# Changing a nanobody's interface with BCL10

The starting design was a nanobody modeled against a helical surface of avian B-cell lymphoma/leukemia 10 (BCL10).

Target sequence: MEGPGSWSSSGGVGRPLTEDEMAEVKKDALERMRPYLCDKIIAERHFDYLRSKKILTREDTEEISARSSSRKKTGKLLDYLAENPKGLDTLIESIRRERTQNFLLQKITDVVLKVKNEKLEALKDCPDNENYAFQRNCFD

Starting nanobody: QVQLVESGGGLVRTGGSLRLSCAASGSPVVILFAKWYRQAPGLQREWIATIFFLGDTEYASSVEGRFTGSRENEETVYLYLNNLEPEDTAVYYCEVFLARRNGDYWGQGTQVTVSS

Predicted starting complex, target first:
Amino acid sequence: MEGPGSWSSSGGVGRPLTEDEMAEVKKDALERMRPYLCDKIIAERHFDYLRSKKILTREDTEEISARSSSRKKTGKLLDYLAENPKGLDTLIESIRRERTQNFLLQKITDVVLKVKNEKLEALKDCPDNENYAFQRNCFD
Amino acid sequence: QVQLVESGGGLVRTGGSLRLSCAASGSPVVILFAKWYRQAPGLQREWIATIFFLGDTEYASSVEGRFTGSRENEETVYLYLNNLEPEDTAVYYCEVFLARRNGDYWGQGTQVTVSS
């Protein structure tokens, strides 16, 4: 019987993703969204909120601002967010607070769920990473 | 139409525990952010917890350490209430932001009553 606060994943392996597995999902989602986010967000608009949540330091914002274009600024921002366990959640909340980019929230949500579901399916179809029959099982 | 239903309230003695549930229906829905509030008679509604999309949580100081929020899935979140005190007596509400519906939704509330 499942306990409180545990392990009602949306499918897949019947257990929650570990912190490391979820970190992989977050990083993969950010990388898949990189071209889209570089086109759609202005990094500096998120600095105040991200600093207030201690996702970025003052020095981080200076390094991002030193990039030569808006796309490069966003790319650098995403690099910082990928390495922070709370980075993606905090960016999502920052975008929601602006209220002008709700379509962006839908895209982010869809990509994150797709990556998460792919991870859950990969774990289900290939019960461990050292499985020597991995190729045969993962072709099904 | 999207419906948001809180449940799990009830009468419990001091020191007891309850699990509140907030479930969105109207498939497909995705709760991006869920916020729990409570309102005691004659008082203003008080924020008590937020559950974020990817599993992060925040709590008001009045409940931190006693209440735990969690996400079951994209459509359902919980709030576990432990070590309840009479001062926790209130109607508990969840407010959610649904990504695909681009808006905030509120449930009808669920009554929690803590007796001595």

Numbering here runs sequentially along each chain and follows no antibody scheme. In the binder's CDR1, L32 and F33 lay against target I92. In CDR2, F53 covered target T109, V112 and L113, while the backbones of F53 and L54 hydrogen-bonded to target D89. Binder D56, E58, E74 and R100 formed salt bridges with target K86, K53, K116 and D110, respectively.

All structures and effects on binding were computed, and none was tested experimentally. Each mutant was compared with the baseline, the best design up to that point.

## F33K+F52D

After F33K+F52D, the predicted affinity was far lower. Binder F33 had rested against target I92, E93 and R96, and F52 against target D89. The mutant could not be placed reliably, so there were no new contacts to inspect. Replacing two aromatic rings with charges may have been costly, particularly with an aspartate beside target D89.

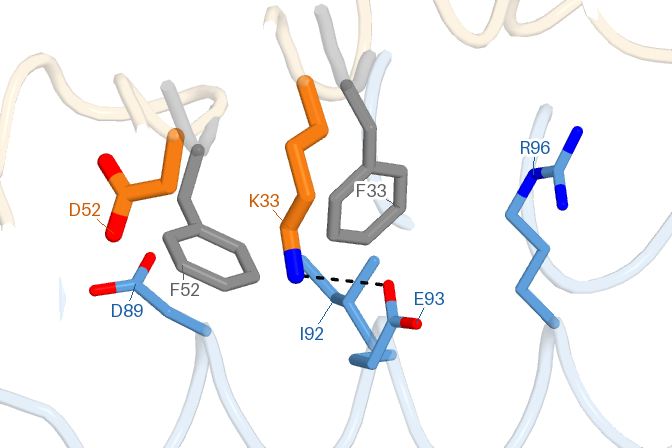
F33K+F52D near target D89, I92, E93 and R96, with old side chains gray, new ones orange and target residues blue. Here and below, any dashes link polar atoms that lie close in one sampled model; some don't hold up in repeat predictions, and the text doesn't count them.

## D56L

The D56L mutant was predicted to bind more readily than the baseline. This CDR2 position gave up its salt bridge to target K86, but leucine still leaned on that lysine and added both packing and a backbone hydrogen bond with target D89. Removing a negative charge near D89 probably helped the loop settle. D56L was carried forward.

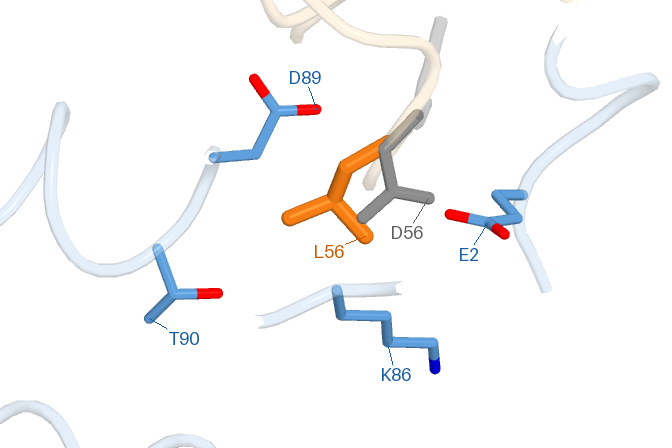
D56L beside target K86, D89 and T90.

## F52G+E58R

For F52G+E58R, the computed verdict was an improved binder. Glycine left little of the old ring's contact with target D89 and E93. Further along CDR2, arginine traded the salt bridge with target K53 for one with E93 and a hydrogen bond to T90, despite staying close to the positive K53.

Elsewhere, binder L54 gained a backbone hydrogen bond to target K26, and binder D104 a salt bridge to target R96. Removing the ring may have made room for arginine, but neither change was tested alone. Both joined D56L in the baseline.

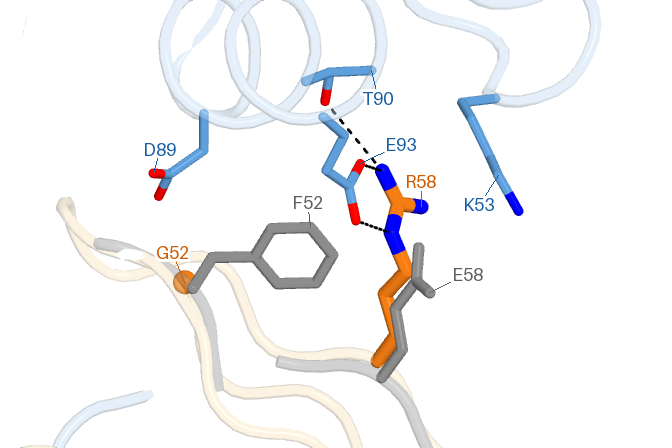
F52G+E58R with target K53, D89, T90 and E93.

## G55I+A99R

G55I+A99R greatly weakened predicted binding. In CDR2, isoleucine touched target D89 but lacked glycine's backbone hydrogen bond to it. In CDR3, where alanine had met target T109, arginine reached target D110 and L113, and the binder shifted. The new salt bridge to D110 apparently could not offset the disruption, and neither change was kept.

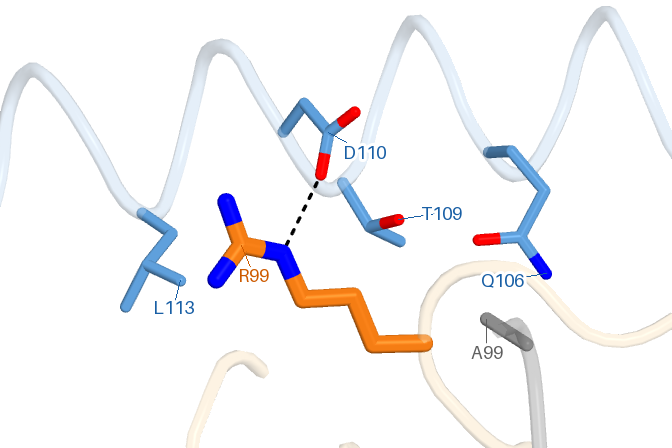
The A99R change near target Q106, T109, D110 and L113.

## G55N

When G55N was tried, modeled binding dropped sharply. Asparagine only grazed target M22 and D89, and binder positions 53, 54 and 55 lost their backbone hydrogen bonds to D89. Glycine can adopt backbone angles that other residues find costly, so this loop may have depended on it, consistent with the earlier isoleucine mutant. G55 stayed.

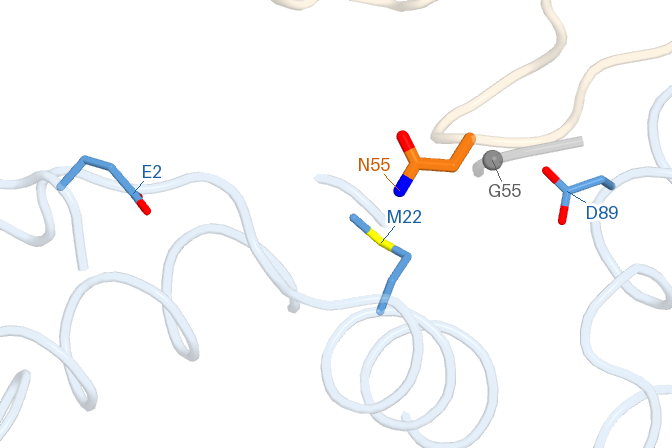
G55N beside target M22 and D89.

## F53W+A99T

After F53W+A99T, the expected affinity was much lower. Tryptophan still covered target T109, V112 and L113, and threonine met T109 as alanine had. However, the binder moved and position 53 lost its backbone hydrogen bond to target D89. The larger ring may have displaced the loop, though threonine could have contributed. The baseline stood.

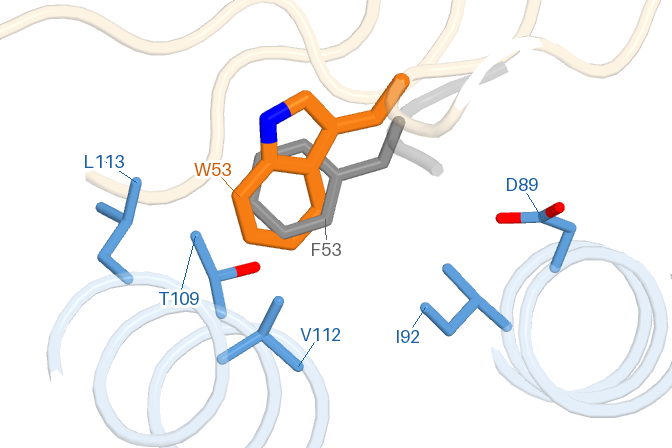
The F53W change among target D89, I92, T109, V112 and L113.

## F53T

The F53T mutant was predicted to associate far less readily than the baseline and was set aside. No dependable bound arrangement emerged. A small, polar threonine presumably could not replace phenylalanine across the largely nonpolar patch of target T109, V112 and L113.

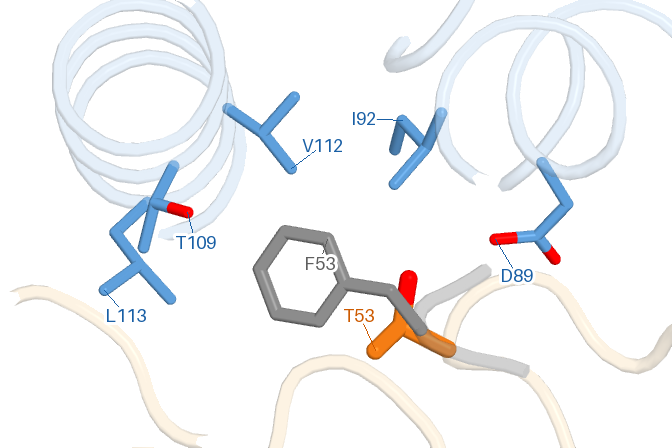
F53T laid onto the baseline's pose, with target D89, I92, T109, V112 and L113.

## L56F+R100F

The prediction for L56F+R100F was a severely impaired binder. F56 extended to target E93, but the pose shifted and binder positions 55 and 56 lost their backbone hydrogen bonds to target D89. In CDR3, F100 lay across target Q106, T109 and D110 without arginine's salt bridge. Extra aromatic contact seemed a poor exchange for those polar bonds, and both changes were dropped.

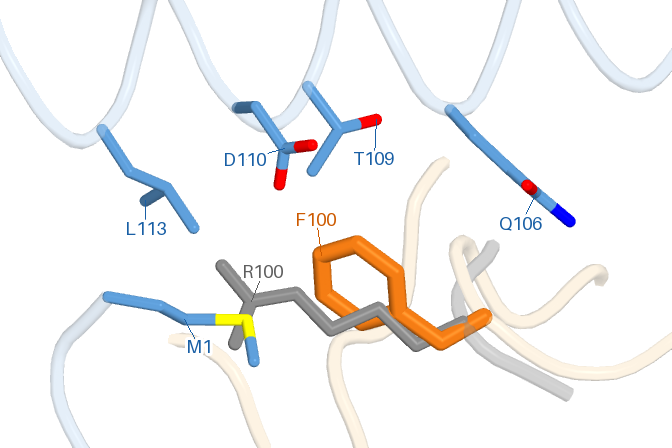
The R100F change near target Q106, T109, D110 and L113.

## F53L

F53L weakened binding in the model, so phenylalanine stayed. Leucine touched target W7 and T109 but no longer V112 or L113, and binder residues 53 through 56 lost their backbone hydrogen bonds to target D89. Hydrophobicity alone seemed insufficient: the ring's shape probably helped position the whole loop.

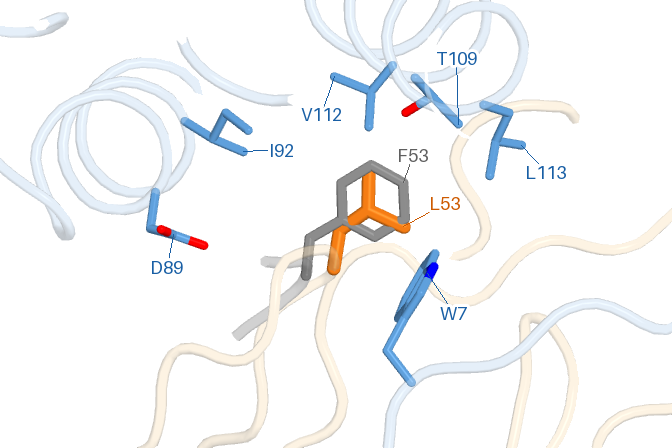
F53L with target W7, D89, T109, V112 and L113.

## T50Y+F53K

With T50Y+F53K, computed binding fell steeply. T50, in CDR2, had only brushed target E93, whereas F53 had covered the target's nonpolar patch. The mutant had no trustworthy placement and was discarded. Burying lysine's charge on that patch would probably be costly, although the bulky tyrosine could also have interfered.

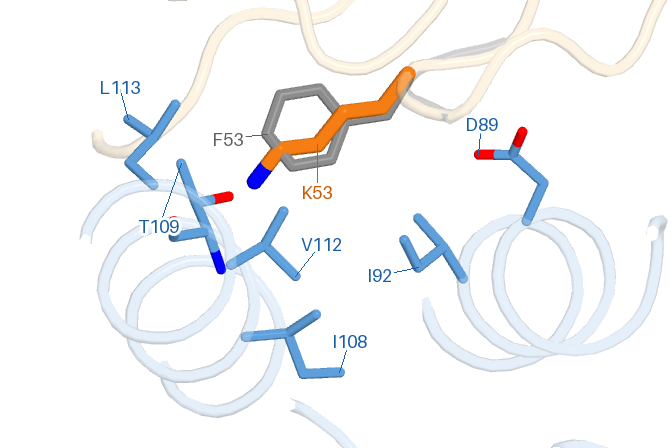
The F53K change superimposed on the baseline's pose, near target D89, I92, T109, V112 and L113.

## L54E

After L54E, the predicted affinity was far lower. Leucine had nestled among target W7, K26, L88, D89 and V112. Glutamate kept the backbone hydrogen bond to D89 but lay against target M22 and K26 in a shifted pose. An acid likely suited neither the nonpolar neighbors nor the nearby D89, and L54 was retained.

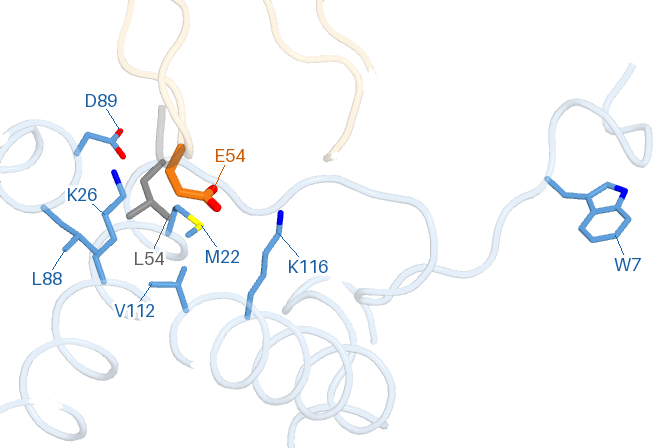
L54E among target W7, M22, K26, L88, D89 and V112.

## L56I+D104T

The L56I+D104T mutant was expected to bind less readily than the baseline. Isoleucine preserved leucine's contacts with target K86 and D89, while threonine in CDR3 lost the salt bridge to target R96. Binder L54 also lost its hydrogen bond to target K26 and its contact with V112. The missing charge pair was a plausible cause, though it was not isolated. Neither change was kept.

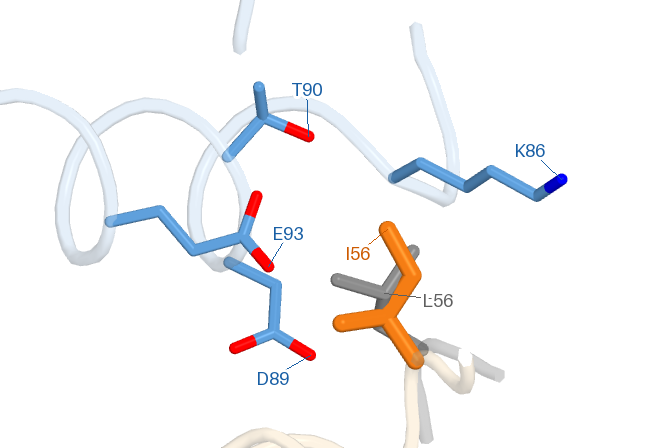
The L56I change beside target K86, D89, T90 and E93.

## L32N+G52N

For L32N+G52N, the modeled verdict was a much poorer binder. L32 had contacted target L105, and G52 had just reached target D89. The mutant's position was too uncertain for contacts to explain the result. Lost hydrophobic contact in CDR1 or crowding in CDR2 could have contributed, and the baseline remained.

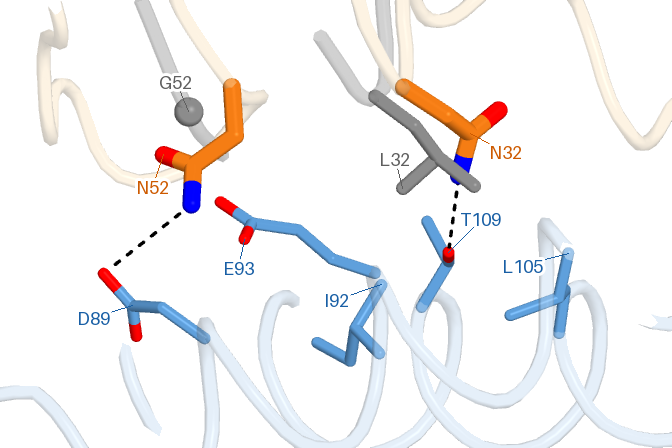
L32N+G52N with target D89, I92, E93, L105 and T109.

## L54F

L54F left predicted binding about unchanged. Phenylalanine kept most of leucine's neighbors and the backbone hydrogen bond to target D89. It gained target I92 but lost W7 and the hydrogen bond to K26. Gains and losses apparently balanced at a site that accepted either hydrophobic residue, and leucine stayed.

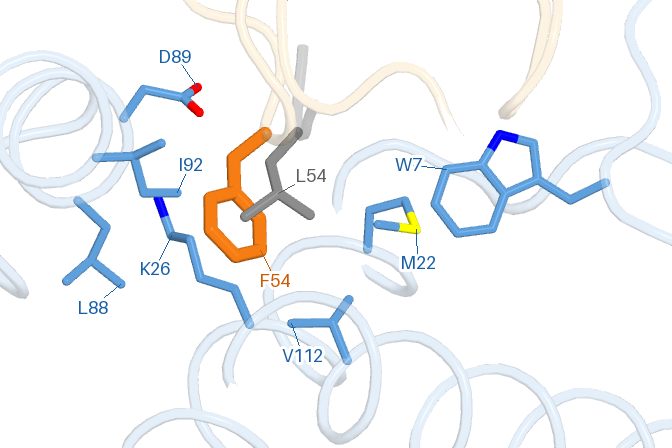
L54F among target W7, K26, L88, D89, I92 and V112.

## F33E+A99V

When F33E+A99V was tried, predicted binding rose. In CDR1, glutamate exchanged the ring's packing for a salt bridge with target R96, despite the nearby negative E93. In CDR3, alanine had touched only target T109, whereas valine also met L105 and Q106 and made backbone hydrogen bonds to target N102 and Q106. Its compact branch may have seated the loop against that helix, but either change could have driven the gain. Both were kept.

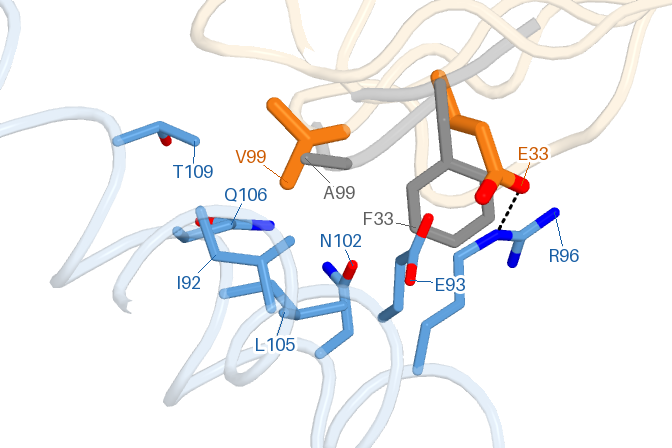
F33E+A99V with target E93, R96, N102, L105, Q106 and T109.

## F33E+F52G+D56L+E58R+A99V

The best design overall combined these five changes. It had a confidently modeled interface and was predicted to bind far better than the start.

Final nanobody: QVQLVESGGGLVRTGGSLRLSCAASGSPVVILEAKWYRQAPGLQREWIATIGFLGLTRYASSVEGRFTGSRENEETVYLYLNNLEPEDTAVYYCEVFLVRRNGDYWGQGTQVTVSS

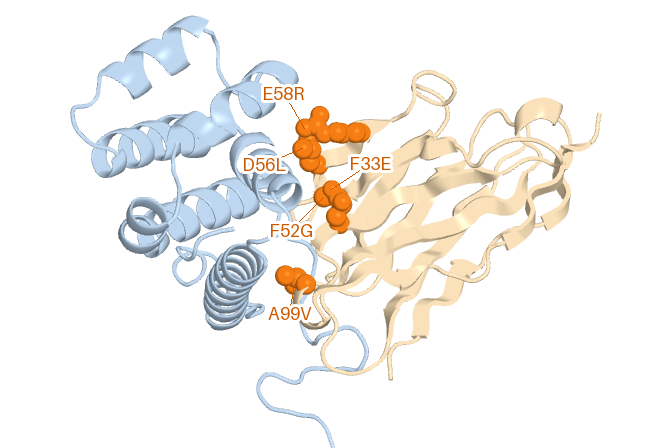
The whole final complex, with the target pale blue, the binder pale orange and side chains that differ from the start as orange spheres.

So what did this target want? The predictions favored a CDR2 whose backbone, from 53 through 56, hydrogen-bonded to target D89. That went with phenylalanine at 53, leucine or phenylalanine at 54, glycine at 55 and leucine at 56.

Around this core, they favored complementary charges: binder E33 and D104 facing target R96, binder R58 facing target E93, and binder R100 facing target D110. Nonpolar binder L32 and V99 covered target L105. The support for R58 came only alongside G52, and that for V99 only alongside E33.

The predictions argued against replacing binder F53 or G55, or putting an acid at 54. Added bulk or a new salt bridge fared poorly whenever the binder also lost backbone bonds to target D89.